The surface covered by this 74-residue minibinder consisted of exposed β-strands, flanked by loops and one side of a helix. It offered aromatic side chains, several glutamates and backbone groups open to hydrogen bonding. It belonged to a putative RNase H-like HicB family nuclease from Pseudomonadota.

Target sequence: MRYPIAIELGDEEHCYGVVVPDLPGCFSSGDSIDDAITNAHEAVMLHLESYLDQGLAFPKPLPIDEHRKNPEFDGWVWAMVSVDLSQLDDNVERVNITVPKRVLRVIDEGAKRAGENRSSFLAKAGLDAARVALEAAIK

Starting binder: MRKRIKKIIRRIFSPGLTIILARRLEEANPKERRELVARIRRIFKQFGLGEALENVSVEEVYQLFREVAEEILQ

Folding the sequences together gives this model.
Amino acid sequence: MRYPIAIELGDEEHCYGVVVPDLPGCFSSGDSIDDAITNAHEAVMLHLESYLDQGLAFPKPLPIDEHRKNPEFDGWVWAMVSVDLSQLDDNVERVNITVPKRVLRVIDEGAKRAGENRSSFLAKAGLDAARVALEAAIK
Amino acid sequence: MRKRIKKIIRRIFSPGLTIILARRLEEANPKERRELVARIRRIFKQFGLGEALENVSVEEVYQLFREVAEEILQ
């Protein structure tokens, strides 16, 4: 999944500033555009890890075109940070599951087409399904 | 000491980001304010400046950002 980031360009006096509009309280800084994007990615990963720890659904990202309407970001530069769930925690837990062979075959084909291994594919699909269920319960 | 920290804020946070952070800190409840300041401390550490905020309270970090933002805005 991807989150838009707004980058305020730096100069000789100031570093680059980053806001992640869809993640309240998620921000970063950097010495260059590349550094700012790298630090923003780390900030997003830490922010989303906190959501996972609390069992909260990830905020749904809005398109950059919607965020650009906010005059607060006039003159800021836009980028996207991609989130891979396999990168969220160094402390992975090994689990065993039983899956019907026909279902597993379809899962593995889907993972291959998505360019993912079985575990990453299952984790993303499970998180998406859990997110939907949690949002329905909150309402 | 306050002057040094404000100089660091001006340097490592862009003007627009400083104004946004000052606003969010002002509007934050106590829990949200602690979380925002924790992220500010992390950014200071990323620049090798974590010692500058040692023994600086959450409320003092907020006041420093408010002051810098006011100075940026006039």

Every structure described here, and every gain, loss or lack of change in binding, was computed rather than measured. Each mutant was made from the best design up to that point, called the baseline, and compared with it. All mutations were in the binder.

## Arg11→Gln + Gln46→Met + Phe47→Tyr

The binder with Arg11→Gln + Gln46→Met + Phe47→Tyr was a far weaker predicted hit than the starting baseline. Arg11, in helix 1, had hydrogen-bonded to the backbone of target Glu12 and paired its own backbone with that of target Cys15. In helix 3, Gln46 had grazed target Asn39 and Glu42, while Phe47 lay against target Cys15, Ser29 and Gly30. The mutant could not be placed reliably on the target, and the loss could not be assigned to any one mutation.

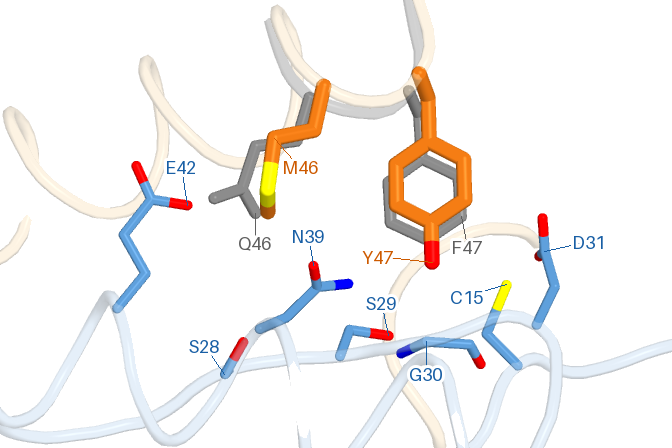
Phe47→Tyr and Gln46→Met, with old side chains in gray, new ones in orange, and target residues including Cys15, Ser29, Gly30 and Asn39 in blue. Throughout, dashed lines are the polar contacts of just the one model drawn; some don't hold up in repeat predictions, and the text doesn't count them.

## Arg11→Trp

Against the baseline, Arg11→Trp was predicted to leave a much poorer binder. Arginine had made two hydrogen bonds to the target loop running from Glu12 to Cys15, whereas tryptophan gave no dependable bound structure. Its bulky, uncharged indole may have fitted badly beside this acidic loop.

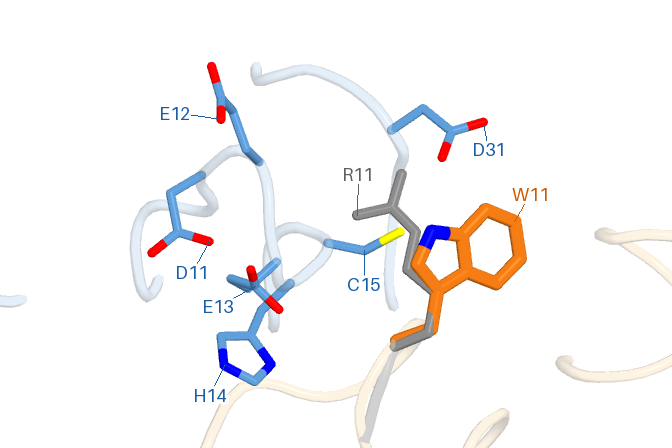
Arg11→Trp, overlaid on the earlier design's pose, near target Glu12, Glu13, His14 and Cys15.

## Tyr62→Phe

Introduced into the baseline, Tyr62→Phe produced essentially no change in computed binding. Neither ring made lasting contact with the target from this position in helix 5, so the hydroxyl appeared dispensable. The mutation was not kept.

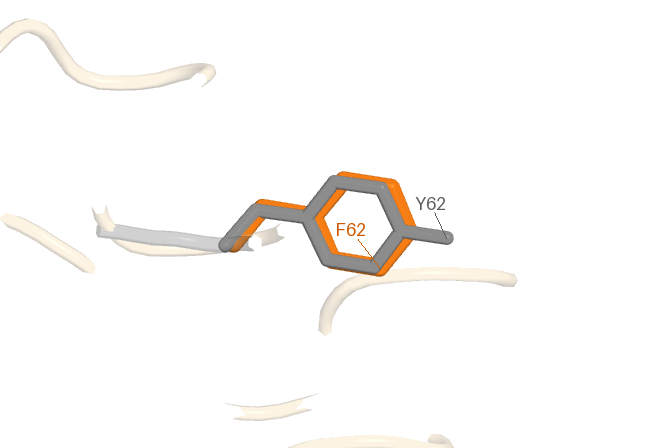
Tyr62→Phe, with no target residue near enough to be drawn.

## Arg11→His

After Arg11→His, the binder was modelled as holding the target about as tightly as the baseline did. Histidine preserved the backbone pairing with target Cys15, also rested against that residue, and hydrogen-bonded to the backbone of target Glu13 instead of Glu12. A compact polar ring could apparently serve the loop where the larger tryptophan could not. With nothing gained, Arg11 stayed.

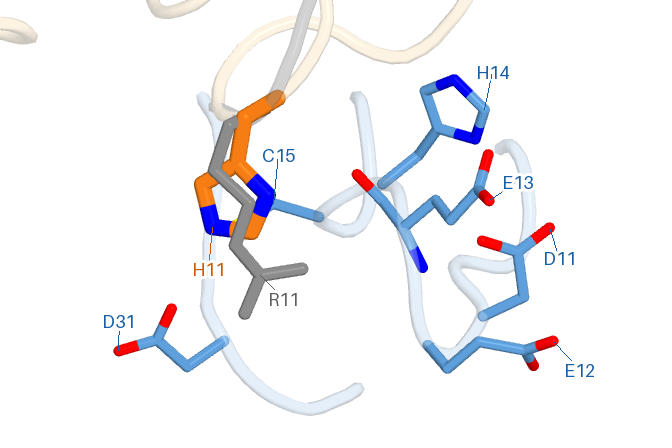
Arg11→His beside target Glu12, Glu13, His14 and Cys15.

## Ile12→Leu

With Ile12→Leu, binding was expected to increase, and this mutant became the baseline. Both residues hydrogen-bonded to target Ser29 through their backbone in helix 1. The new contact arose elsewhere, between binder Gln46 and target Asn39, which now shared a hydrogen bond. Leucine branches farther from the backbone and generally suits a helix better, so it may have let the binder settle a little differently.

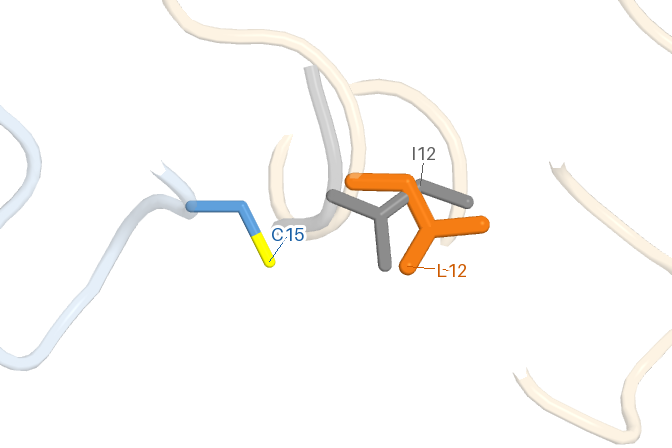
Ile12→Leu next to target Cys15.

## Arg66→Lys

When the Arg66→Lys mutant was set against the baseline, its predicted binding was about the same, and it was not adopted. The swap conserved a positive charge in helix 5, where neither residue steadily engaged the target. A hydrogen bond from binder Ser14 to the backbone of target Gly17 disappeared at no evident cost.

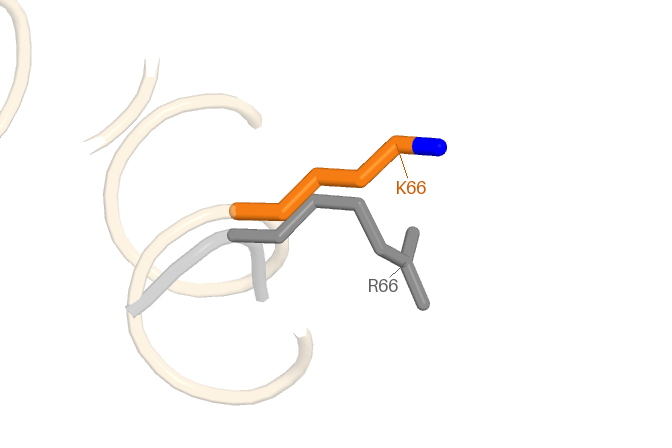
Arg66→Lys, with no target residue within drawing range.

## Phe47→Leu

The binder carrying Phe47→Leu was a weaker predicted hit than the baseline. Phenylalanine had covered target Cys15, Ser29 and Gly30, but leucine only brushed Cys15, Ser29 and Asp31. The bond from binder Ser14 to target Gly17 was also absent. Small residues such as serine and glycine leave a strand's backbone exposed, and a broad, flat ring probably covered that surface better than a shorter, branched side chain.

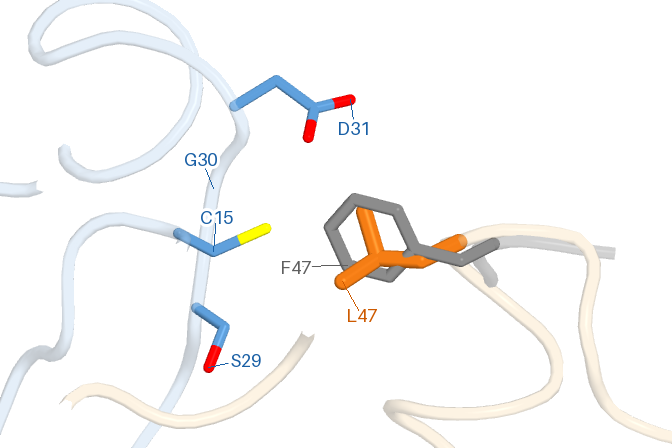
Phe47→Leu with target Cys15, Ser29, Gly30 and Asp31.

## Arg11→Met + Arg23→Pro + Gln46→Ser

Relative to the baseline, Arg11→Met + Arg23→Pro + Gln46→Ser was predicted to make a far poorer binder. All three original residues had made polar contacts: Arg11 with the target loop, Arg23 in a salt bridge with target Glu72, and Gln46 with target Asn39. No trustworthy complex emerged for the mutant. Methionine's side chain lacks a hydrogen-bond donor, proline could have distorted helix 2, and serine has less reach than glutamine, but these possible causes were not separated.

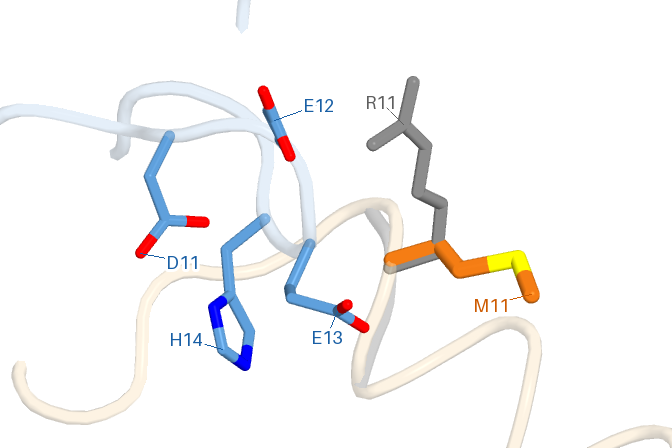
Arg11→Met, superimposed on the earlier design's pose, beside target Asp11, Glu12, Glu13 and His14.

## Phe13→Tyr

Placed in the baseline, Phe13→Tyr produced a large loss in predicted binding. Phe13, in the loop between helices 1 and 2, had lightly touched target Phe27 and Ser29. Tyrosine sat more firmly against Phe27, but the hydrogen bonds from binder Ser14 to target Gly17 and from binder Gln46 to target Asn39 were lost. Accommodating the hydroxyl may have shifted the binder, outweighing the closer local contact.

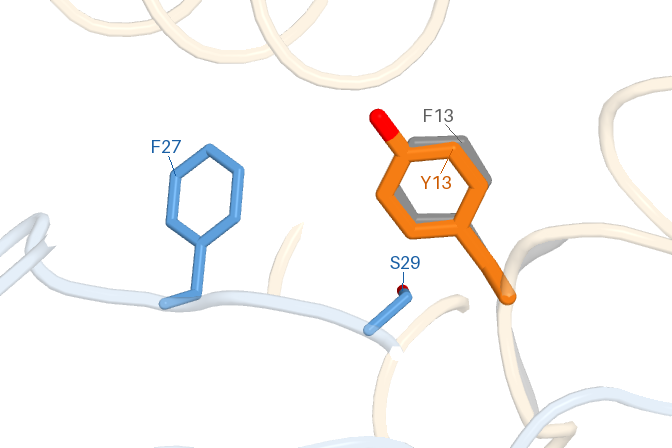
Phe13→Tyr near target Phe27 and Ser29.

## Arg10→Leu

After Arg10→Leu, the binder was expected to hold the target far more loosely than the baseline did. Arg10, in helix 1, had only skimmed target Glu13 and His14, yet the mutant had no well-defined bound position. Such light contacts did not explain the result, although losing a positive charge near an acidic loop could have contributed.

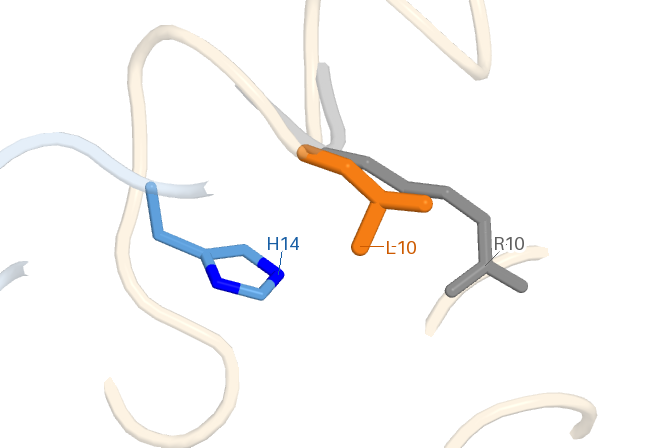
Arg10→Leu, laid onto the earlier design's pose, near target His14.

## Phe13→Leu

With Phe13→Leu, computed binding fell sharply relative to the baseline. Leucine gave up the light contact with target Phe27 and only grazed target His14, Cys15 and Ser29. Binder Phe47 also stopped packing against target Ser29, and binder Ser14 lost its bond to target Gly17. Since both a smaller aliphatic residue and a hydroxylated ring fared badly, this loop position seemed to need phenylalanine's particular shape and nonpolar character.

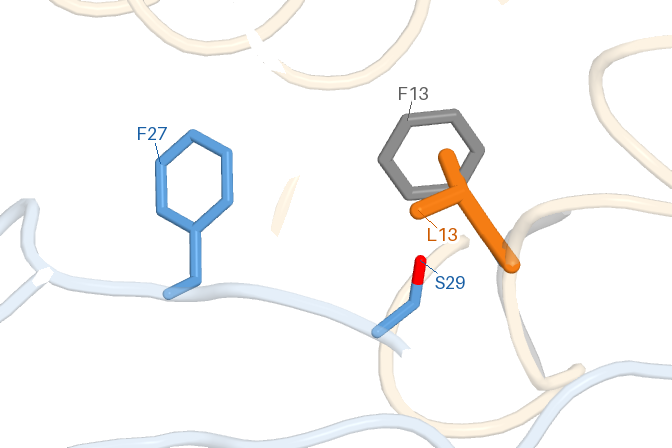
Phe13→Leu alongside target Phe27 and Ser29.

## Ile43→Val + Leu49→Tyr + Glu54→Ala

Compared with the baseline, the Ile43→Val + Leu49→Tyr + Glu54→Ala mutant showed superior predicted binding, and all three mutations were carried forward. In helix 3, Ile43 had pressed against target Phe27 and Ser28, whereas valine made only glancing contact with Phe27 and Ser29. Position 49 in helix 4 and position 54 in a loop had no persistent target contact before or after.

Elsewhere, binder Leu17 gained packing against target Phe27, as did binder Phe47 against target Asp31. Packing was lost between binder Pro15 and target His14 and between binder Arg39 and target His47, along with the bond from binder Ser14 to target Gly17. The interface seemed to have resettled, but no single mutation could be credited.

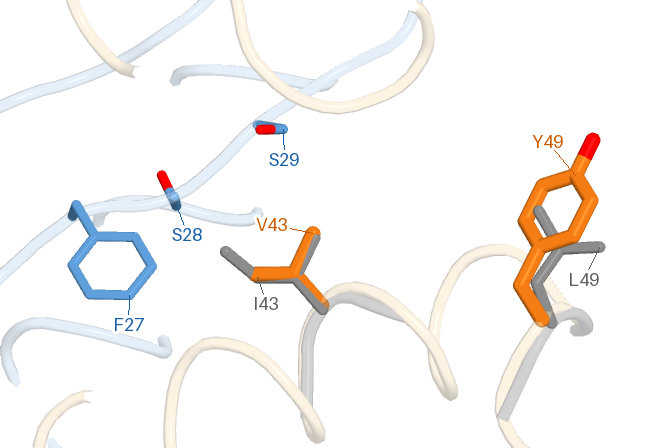
Ile43→Val and Leu49→Tyr, shown with target Phe27, Ser28 and Ser29.

## Pro15→Lys

Pro15→Lys gave a much weaker predicted hit than the new baseline. Both proline and lysine made only marginal contact with target Glu8, so the added charge found no salt bridge, and binder Phe47 lost its packing against target Asp31. Proline suits the first turn of a helix, and its rigidity at the start of helix 2 may have positioned the neighbouring binder residues Ser14, Gly16 and Leu17 for their hydrogen bonds to target Glu8.

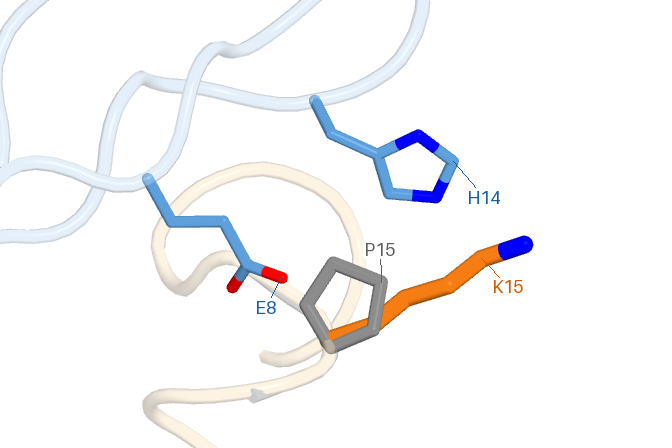
Pro15→Lys near target Glu8 and His14.

## Arg24→Leu

Against the baseline, Arg24→Leu was predicted to yield a better binder, and the mutation was kept. Arginine, in helix 2, had brushed target Pro24 and Gly25, while leucine brushed only Gly25. These contacts did not account for the gain. One possibility was that a neutral, helix-favoring side chain sat more comfortably than a charged one beside this largely nonpolar loop.

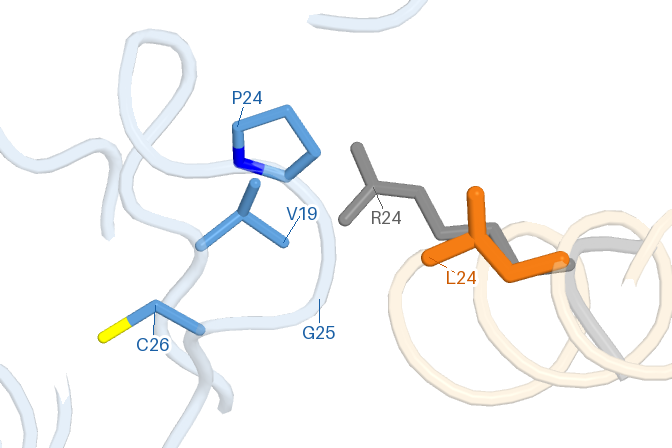
Arg24→Leu with target Val19, Pro24, Gly25 and Cys26.

## Tyr62→Ala

Added to the updated baseline, Tyr62→Ala brought no appreciable change in modelled binding and was not retained. Neither residue had a stable contact with the target. Together with the earlier phenylalanine mutant, this suggested that predicted binding depended on neither the hydroxyl nor the ring at this helix 5 position.

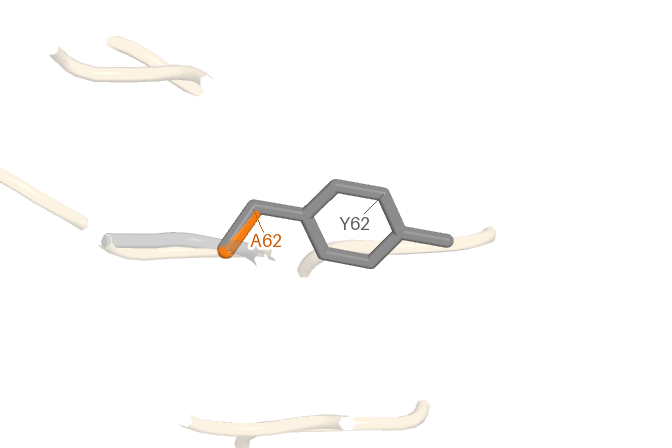
Tyr62→Ala, with no target residue close enough to appear.

## Leu17→Tyr

After Leu17→Tyr, the binder's predicted hold on the target was far looser than the baseline's. Leu17, in helix 2, had hydrogen-bonded to target Glu8 through its backbone while its side chain nestled against target Gly17 and Phe27. The mutant yielded no reliable bound arrangement. A longer, rigid ring with a polar tip probably did not fit this closely packed spot.

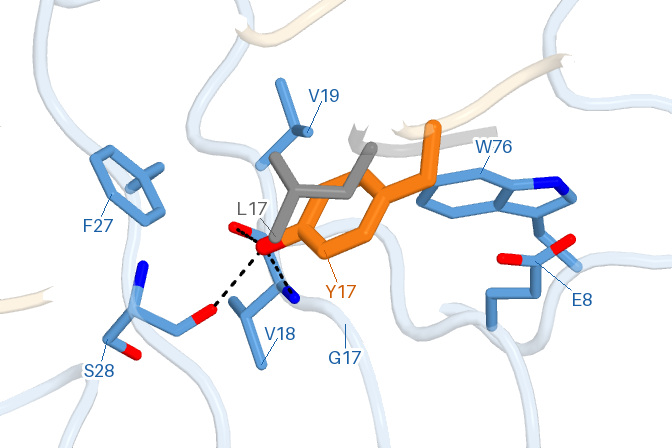
Leu17→Tyr, overlaid on the earlier design's pose, among target residues including Glu8, Gly17, Val19, Phe27 and Trp76.

## Lys31→His

With Lys31→His, binding was expected to stay roughly level with the baseline, so lysine remained. In helix 3, it had just reached target Gln54, whereas histidine made no sustained contact. That peripheral touch apparently contributed little.

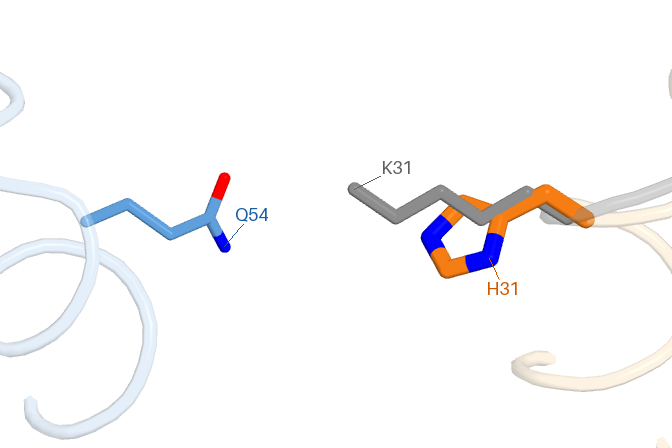
Lys31→His near target Gln54.

## The resulting design

The best design carried Ile12→Leu + Arg24→Leu + Ile43→Val + Leu49→Tyr + Glu54→Ala. Its predicted binding was far better than that of the starting binder, and its interface was modelled with confidence.

Final binder: MRKRIKKIIRRLFSPGLTIILARLLEEANPKERRELVARIRRVFKQFGYGEALANVSVEEVYQLFREVAEEILQ

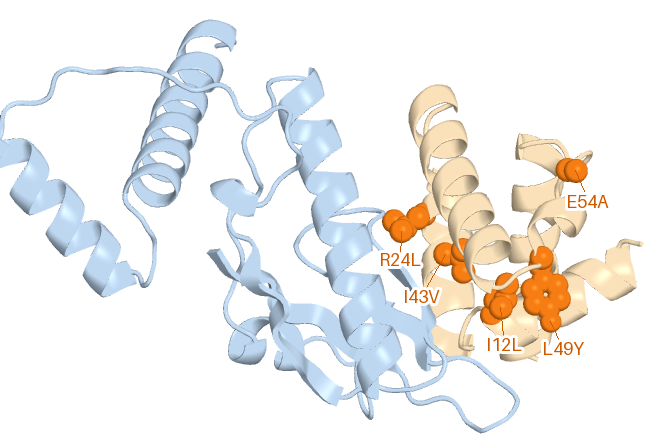
The whole final complex, with the target in pale blue, the binder in pale orange and side chains that differ from the start as orange spheres.

## What the target wanted from a binder

The predictions favored a close-fitting nonpolar cluster around target Phe27. In the final model, binder Phe13, Leu17, Leu21, Arg39, Ile40 and Val43 all lay against that ring. Binder Phe47 covered target Cys15, Ser29 and Gly30, while binder Ile20, Leu36 and Arg42 extended the packing to target Trp76, Gly25 and Leu46, respectively. Among the residues tried, phenylalanine was preferred at binder positions 13 and 47, and leucine at 12, 17 and 24. Val43, Tyr49 and Ala54 were supported only as a set.

Polar contacts framed this cluster, many of them through backbone atoms. Binder positions 11 and 12 bonded to target Cys15 and Ser29, and binder Ser14, Gly16 and Leu17 converged on target Glu8, with proline favored at binder position 15. Binder Arg23, Arg39 and Gln46 supplied charged or hydrogen-bonding partners for target Glu72, Gly25 and Asn39, though none was mutated alone. Beside the acidic loop, the predictions favored arginine at binder position 10 and accepted arginine or histidine at 11.

The predictions argued against tryptophan at binder position 11, tyrosine at 13 or 17, leucine at 10, 13 or 47, and lysine at 15. The mutations tried at 31, 62 and 66 made little difference. Light contact alone did not mark a position as free to change, since replacing binder Arg10, Phe13 or Pro15 carried a large predicted cost.